User: A histidine on one helix of my target lies against tyrosines from a nanobody. The target is a MafI family immunity protein from Streptomyces, possibly a single domain of it.

Target: MAALLGDSPLASEAVITDVRDLLSHGEEALAFDTMCSWIYEDALPLTRQFHARLVALASEMETPTSVQRLDELLGD

Starting nanobody: EVQLVESGGGVVQPGGSLRLSCVASRIIYPLKYMAWYRQTPGNQRDWLATIYDDGFTYYADSVKGRFTVSRDNAKNTVYLQMNSLRPEDTALYYCRDDKNNYWGQGTLVTVSS

Modelled complex:
């Protein structure tokens, strides 16, 4: 999760800090959903490689709804 | 709703090869990206590879260079070519419509001498 946040397209330091804070308190699923929600709301472009990483982690966490619309941001 | 059926599993010796198939039927929406996973008893399903509708592929490091995912859109089929198989590749292999969270029933691969 932490490496995925570090490679993410998020640019807002406040959002990155909020996601890291959730991770530090053991709220991994909420941190992931928060990160994905901000990516979607800010319409941040995704590579297919990063998108595939998000989907794989969502499957591991059993939170498929967190990534459900992120394929709309694939920039190719 | 989409139906996914995996096939091609079996028993193979170390160093051997197998090709798995995932046939999709009852398709009512585009299958934008599909993936292969595997699962050993007592563990979560591990992601292996993803293929997108434009042919882009991405692999987990553990299988990169040994496994190749491909698709035949005319047959609504996704394949997993597994080469240089090792005993640790023994698992139940699943295909998944990742976007819509539909799983197949799985096909068993056993790699043993």
């Amino acid at each position: 999760m932490a490496a995925l946040l570090g490679d993410s397209p998020l640019a807002s330091e406040a959002v990155i800090t909020d996601v890291r804070d959730l991770l530090s308190h053991g709220e991994e699923a909420l941190a992931f959903d928060t990160m994905c929600s901000w990516i979607y709301e800010d319409a941040l472009p995704l590579t297919r490689q990063f998108h595939a990483r998000l989907v794989a982690l969502a499957s591991e966490m059993e939170t498929p709804t967190s990534v459900q619309r992120l394929d709309e941001l694939l920039g190719d | 709703e989409v139906q996914l059926v995996e096939s091609g599993g079996g028993v193979v010796q170390p160093g051997g090869s197998l090709r798995l198939s995932c046939v999709a039927s009852r398709i009512i929406y585009p299958l934008k990206y599909m993936a292969w996973y595997r699962q050993t008893p007592g563990n979560q399903r591990d992601w292996l590879a993803t293929i997108y509708d434009d042919g882009f592929t991405y692999y987990a490091d553990s299988v990169k260079g040994r496994f190749t995912v491909s698709r035949d859109n005319a047959k609504n089929t996704v394949y997993l070519q597994m080469n240089s198989l090792r005993p640790e590749d023994t698992a139940l292999y699943y295909c998944r419509d990742d976007k819509n969270n539909y799983w197949g029933q799985g096909t068993l691969v056993t790699v043993s001498s």

How do they fit together?

Advisor: That histidine, His51, meets the binder's Tyr33 and Tyr52, numbered sequentially rather than by an antibody scheme. The binder's CDR2 covers the target's Arg48, Gln49 and Ala52, its CDR3 runs past Val55 toward Gln68 and Asp71, and its framework rests on Ala56 and Ser59. All structures and effects here come from computed models, not measurements. Each design is compared with the parent, the best one so far.

User: Does Y58S leave binding unchanged?

Advisor: Yes, predicted binding is about the same. Tyr58 in CDR2 rests on the target's Gln49 and Ala52, which serine only grazes, and the binder's Arg96 loses its hydrogen bond to the target's Ser59. The ring appears dispensable. The starting design remains the parent.

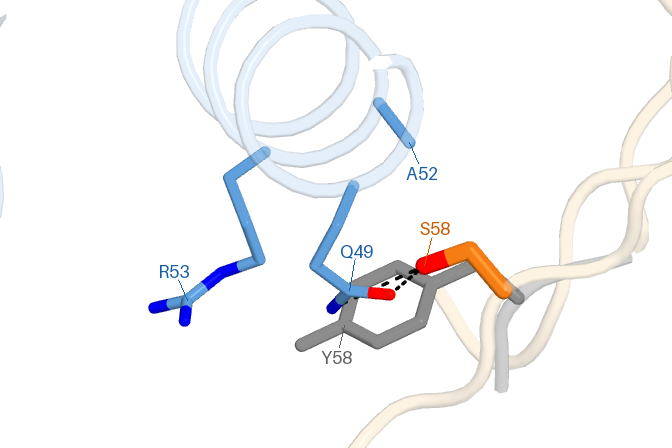
Y58S near the target's Gln49, Ala52 and Arg53, with the old side chain gray, the new one orange and target residues blue. In every panel, a dashed line is a polar contact in that particular model; a bond that most other predictions lack is treated as absent in the text.

User: Is the Y58E version a better binder than the parent?

Advisor: Yes, it is predicted to be better. Glutamate gives up the target's Gln49, keeps Ala52 and forms a salt bridge with Arg53. That arginine also gains contact with the binder's Trp47 and a hydrogen bond to the backbone of the binder's Tyr59. Drawing in this positive side chain probably explains the gain. Y58E is carried forward.

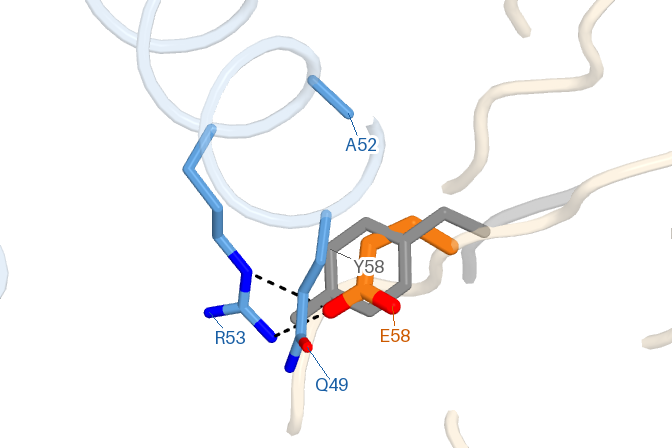
Y58E with the target's Gln49, Ala52 and Arg53.

User: Is K32R better, worse or the same?

Advisor: Better, in the prediction. In this parent, Lys32 of CDR1 has no stable partner. Arginine hydrogen-bonds to the backbone of the target's Asp71, lies against Leu74 and pairs with Asp76. Its broad, flat tip suits both polar bonding and packing, which seems to outweigh the nearby positive charge of the target's Arg48. The parent becomes K32R/Y58E.

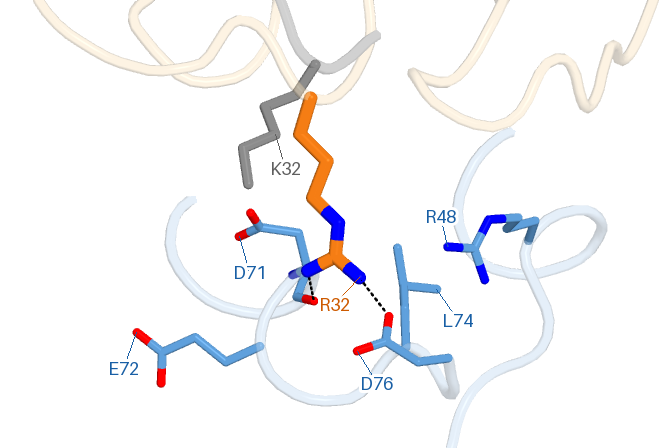
K32R among the target's Arg48, Asp71, Glu72, Leu74 and Asp76.

User: Does T50I leave binding unchanged?

Advisor: No, computed binding goes up. Thr50 in CDR2 only brushes the target's Ala52, whereas isoleucine settles against Val55, a natural hydrophobic match. The binder's Lys99 also gains packing on the target's Gln68. The target's Arg53 loses its links to the binder's Trp47, Glu58 and Tyr59, but the new packing apparently more than compensates. The parent is now K32R/T50I/Y58E.

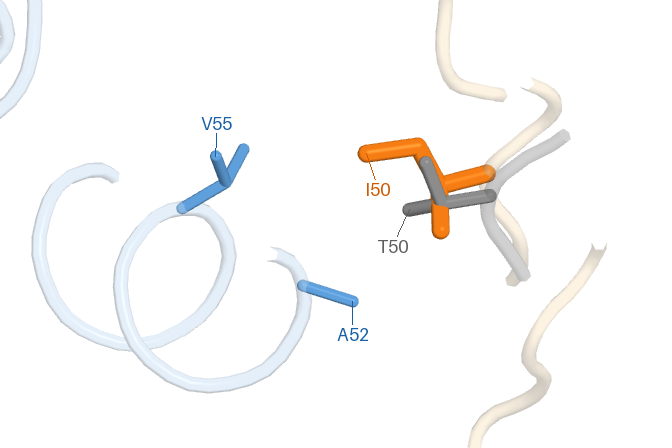
T50I beside the target's Ala52 and Val55.

User: Does R32L make a better binder?

Advisor: No, it is predicted to be poorer. Leucine touches the target's Asp71 but cannot hydrogen-bond to its backbone as Arg32 does, and the Leu74 contact goes. The binder's Lys99 also slips off the target's Gln68. Removing the like charge near the target's Arg48 does not seem to repay these losses, so Arg32 stays.

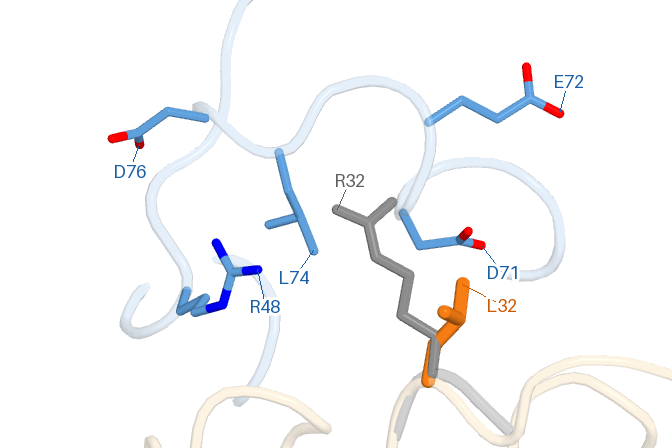
R32L with the target's Arg48, Asp71, Glu72, Leu74 and Asp76.

User: How does K99R compare: better, worse or the same?

Advisor: Worse, according to the model. Lys99 in CDR3 lies along the target's Gln68 and Asp71, hydrogen-bonding to the backbone of the former and forming a salt bridge with the latter. Arginine pairs with Asp71 and Glu72 but abandons Gln68, and the rest of CDR3 loses contacts with the target's Val55, Ser59 and Pro64. Positive charge alone looks insufficient, and lysine is kept.

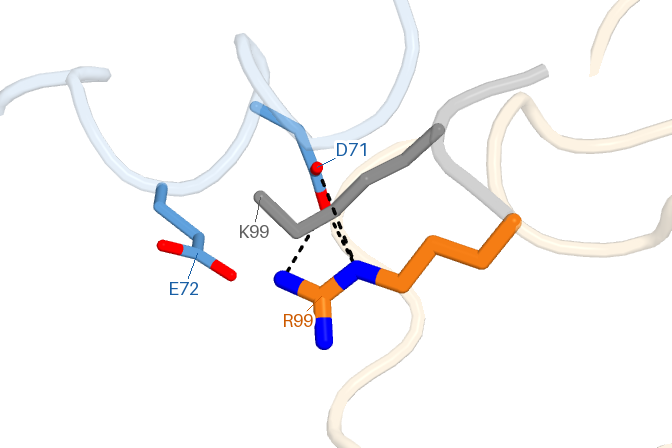
K99R near the target's Asp71 and Glu72, with the old binder laid onto the new pose.

User: Is binding unchanged by Y52F?

Advisor: No, predicted binding falls sharply. Tyr52 in CDR2 nestles among the target's Arg48, His51, Ala52 and Leu74, hydrogen-bonding to His51 and the Ala52 backbone. Phenylalanine lacks the hydroxyl, loses those bonds and keeps only its packing on His51 and Leu74. The hydroxyl probably fixes the ring in place. The parent is retained.

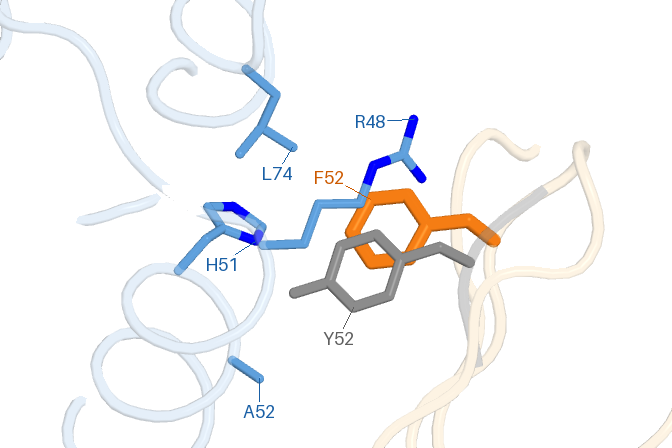
Y52F among the target's Arg48, His51, Ala52 and Leu74.

User: Is the E58Q version better than the parent?

Advisor: No, they are predicted to be on par. Glutamine keeps the contact with the target's Ala52 and adds a hydrogen bond to the Gln49 backbone. The binder's Glu58 already lacks its salt bridge to the target's Arg53 in this parent, which may be why the charge is expendable. Glu58 stays.

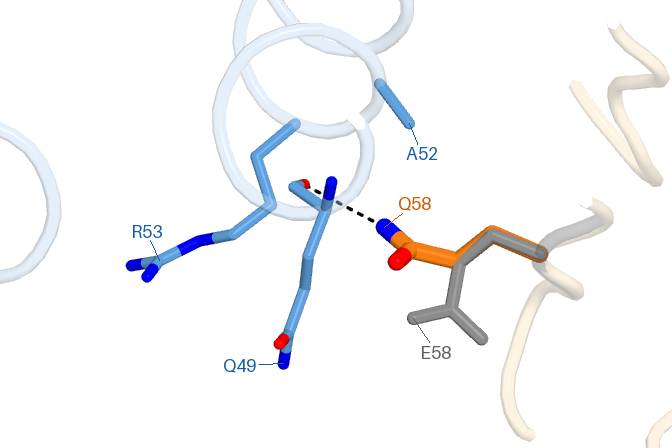
E58Q with the target's Gln49, Ala52 and Arg53.

User: Is K99L better, worse or the same?

Advisor: It is expected to bind worse. Leucine can make neither lysine's salt bridge to the target's Asp71 nor its hydrogen bond to the Gln68 backbone, and it finds no lasting contact. The binder also loses contacts at the target's Val55 and Ser59. This polar patch seems a poor home for a purely hydrophobic side chain, and the mutation is dropped.

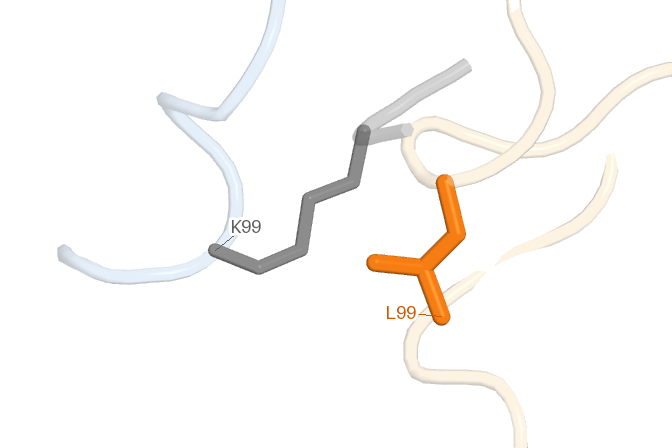
K99L with the old binder laid onto the new pose and no target residue close enough to draw.

User: Does K99Y leave binding where it is?

Advisor: No, modelled binding drops steeply. Tyrosine only skims the target's Asp71 and loses Gln68, while the binder's Tyr33 and Tyr37 stop packing on the target's Val55 and Ser59, respectively. Taken with the arginine and leucine designs, this suggests that the position needs both lysine's charge and its slender shape. Lys99 remains.

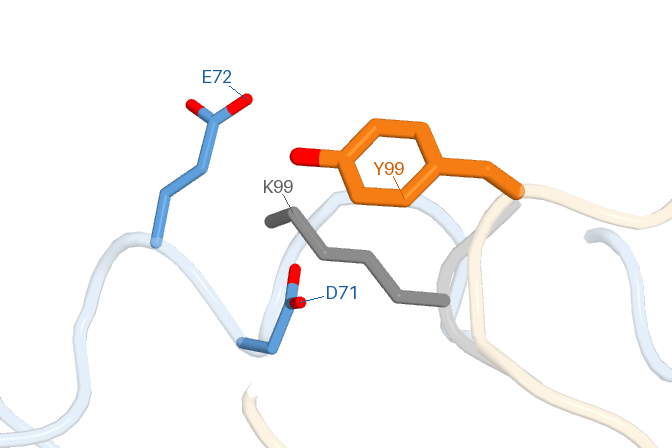
K99Y near the target's Asp71 and Glu72, with the old binder laid onto the new pose.

User: Would N101D give a better binder?

Advisor: No, the prediction puts it level with the parent. Asn101 in CDR3 leans on the target's Pro64, and the similarly sized aspartate does likewise. The contact appears indifferent to the added charge. The parent is unchanged.

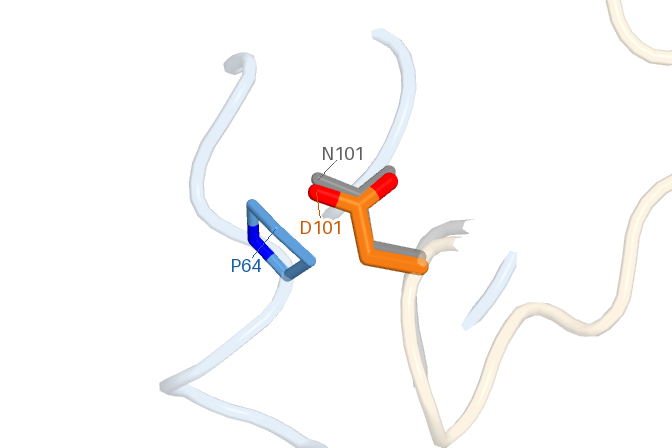
N101D beside the target's Pro64.

User: Where does R32N fall: better, worse or the same?

Advisor: Much worse, as modelled. Asparagine hydrogen-bonds to the target's Asp71 but loses arginine's contact with Leu74. The binder shifts position, its Tyr33 and Asp98 leave the target's Val55, and its Arg96 lets go of Ser59. Since leucine and lysine also trail arginine here, its combination of reach and a broad polar tip probably matters. Arg32 is kept.

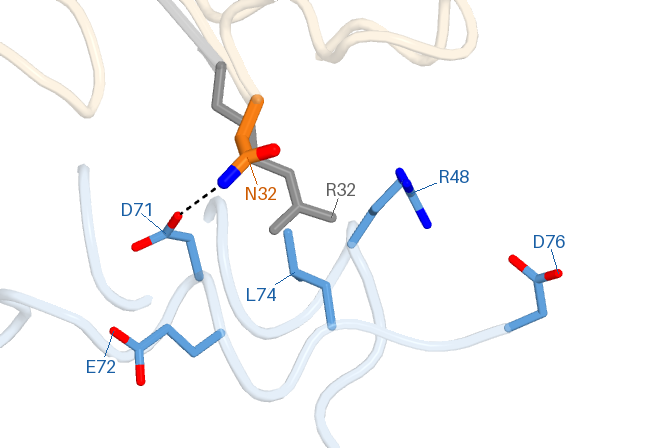
R32N among the target's Arg48, Asp71, Glu72, Leu74 and Asp76.

User: Does D98E leave binding unchanged?

Advisor: No, there is a large predicted loss. Glutamate touches the target's Val55 just as Asp98 in CDR3 does, but the binder's Tyr33 comes off that valine, Arg96 loses the target's Ser59, and Arg32 loses the target's Leu74. The charge is the same, so the extra length may be unsettling its neighbors. Asp98 stays.

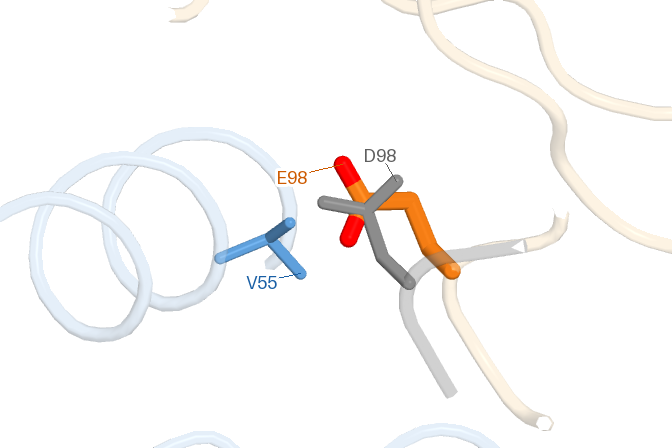
D98E beside the target's Val55.

User: Is the F56I version a better binder?

Advisor: No, it is predicted to be far poorer. Phe56 in CDR2 spans the target's Arg48 and Gln49, while isoleucine reaches only Arg48. Farther away, the binder loses contacts with the target's Val55 and Ser59. A flat ring probably covers these long side chains better than a branched group can. The parent stands.

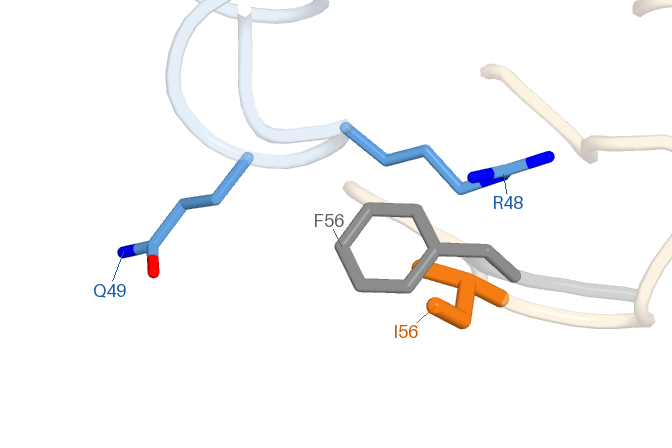
F56I against the target's Arg48 and Gln49.

User: Is Y52Q better, worse or the same?

Advisor: Far worse in the prediction. The model cannot place this binder reliably, so there are no new contacts to interpret. Glutamine offers hydrogen bonding without a ring, and phenylalanine offers a ring without the hydroxyl, so the site around the target's His51 seems to need both. Tyr52 is retained.

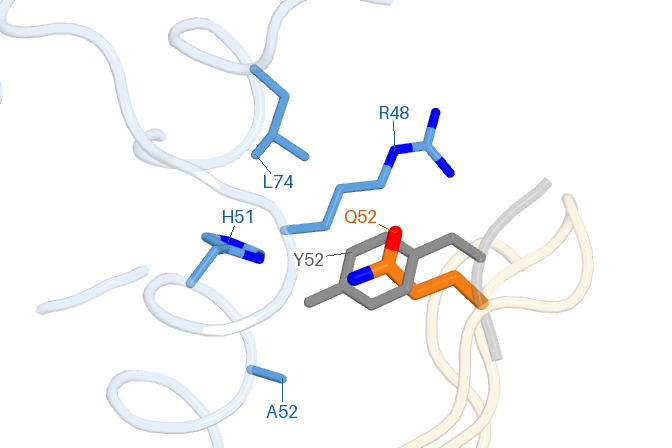
Y52Q with the target's Arg48, His51, Ala52 and Leu74.

User: Does binding stay the same with N100R?

Advisor: No, computed binding goes down. Asn100 in CDR3 hardly reaches the target's Gln68, and arginine finds no steady partner. The binder's Tyr37 and Arg96 lose the target's Ser59, and its Asp98 loses Val55. The effect may be indirect, through the loop's position. The mutation is not kept.

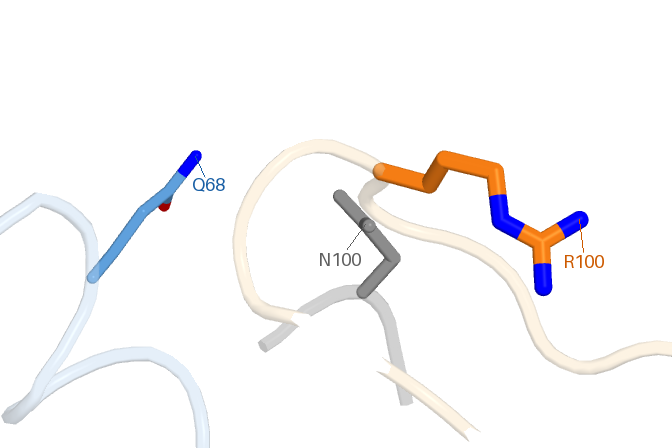
N100R near the target's Gln68.

User: Does Y33F improve on the parent?

Advisor: No, its predicted binding is much weaker. Phenylalanine sits against the target's His51, Val55 and Asp71 just as Tyr33 in CDR1 does. The hydroxyl is the only chemical difference, but the contacts do not explain why it matters. Tyr33 stays.

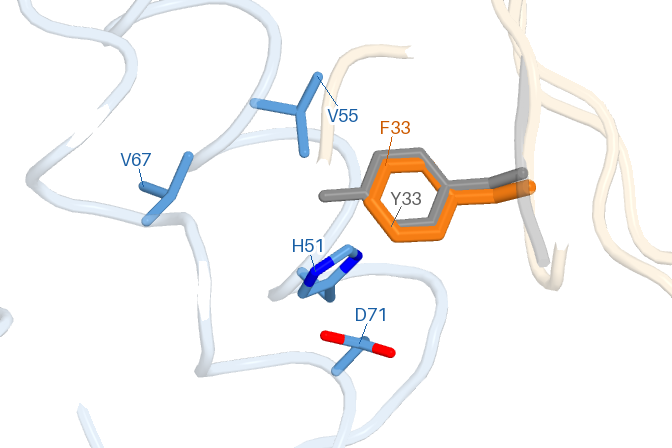
Y33F among the target's His51, Val55, Val67 and Asp71.

User: Is D98Q better, worse or the same?

Advisor: It is predicted to be much worse. Glutamine keeps the contact with the target's Val55, but the binder's Tyr33 again leaves that valine and Arg96 loses the target's Ser59. The binder's Gln44 also loses its hydrogen bond to the target's Glu60 backbone. Both longer side chains fare badly, charged or neutral, which points to size. Asp98 is kept.

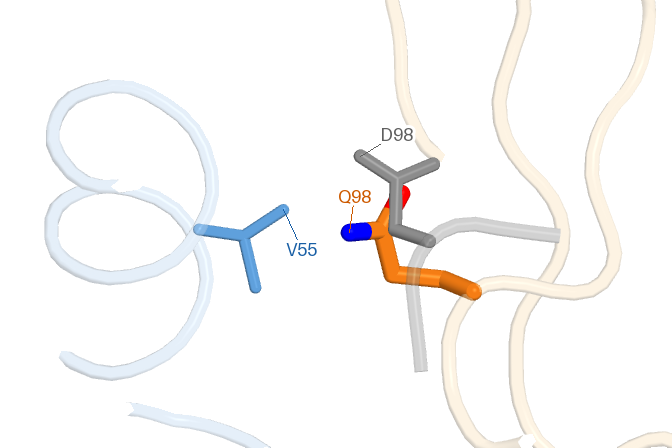
D98Q beside the target's Val55.

User: Does D54E leave binding unchanged?

Advisor: No, modelled binding goes down. Like Asp54 in CDR2, glutamate lies against the target's Arg48 and forms a salt bridge with it. However, CDR3 loses its Val55 contact and its hydrogen bonds to the target's Ser59 and Gln68. Accommodating the longer acid may nudge the whole binder. Asp54 remains.

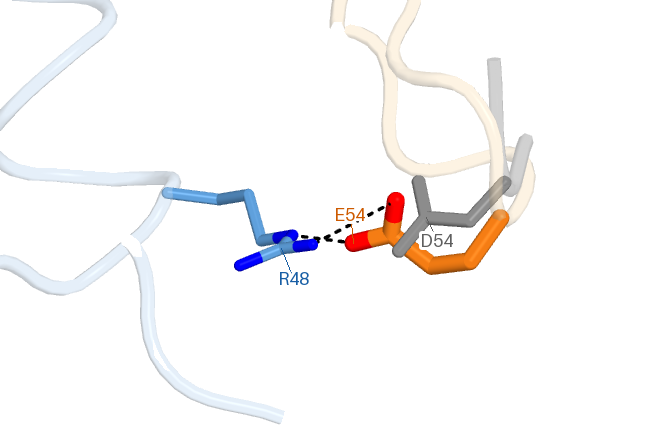
D54E beside the target's Arg48.

User: Which design is best overall?

Advisor: K32R/T50I/Y58E. It is predicted to bind far better than the start, with a confidently modelled interface.

Final nanobody: EVQLVESGGGVVQPGGSLRLSCVASRIIYPLRYMAWYRQTPGNQRDWLAIIYDDGFTEYADSVKGRFTVSRDNAKNTVYLQMNSLRPEDTALYYCRDDKNNYWGQGTLVTVSS

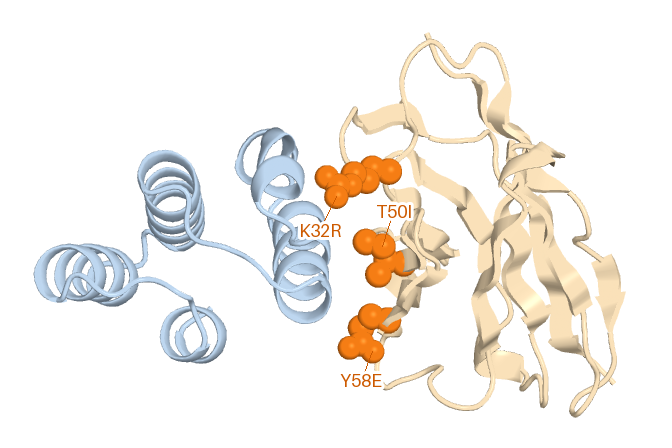
The whole final complex, with the target pale blue, the binder pale orange and the side chains that differ from the start as orange spheres.

User: What does this target want from a binder?

Advisor: The predictions favor aromatic cover of the helix bearing His51. That means tyrosines, hydroxyls included, at binder positions 33 and 52, and phenylalanine at 56 over the target's Arg48 and Gln49. Hydrophobic isoleucine at 50 suits the target's Val55.

Around the target's Asp71, they favor two particular basic residues: arginine at 32, which also reaches Leu74, and lysine at 99, which also holds Gln68. Short aspartates are preferred at 54, opposite the target's Arg48, and at 98, beside Val55. Positions 58 and 101 are more forgiving. Glutamate at 58 helps when it reaches the target's Arg53, and glutamine does as well once that pairing is gone.

The predictions argue against removing those hydroxyls or rings, lengthening the aspartates, replacing Arg32 or Lys99, or putting arginine at 100. Even mutations that keep the charge can lower predicted binding, often alongside lost contacts at the target's Val55 and Ser59.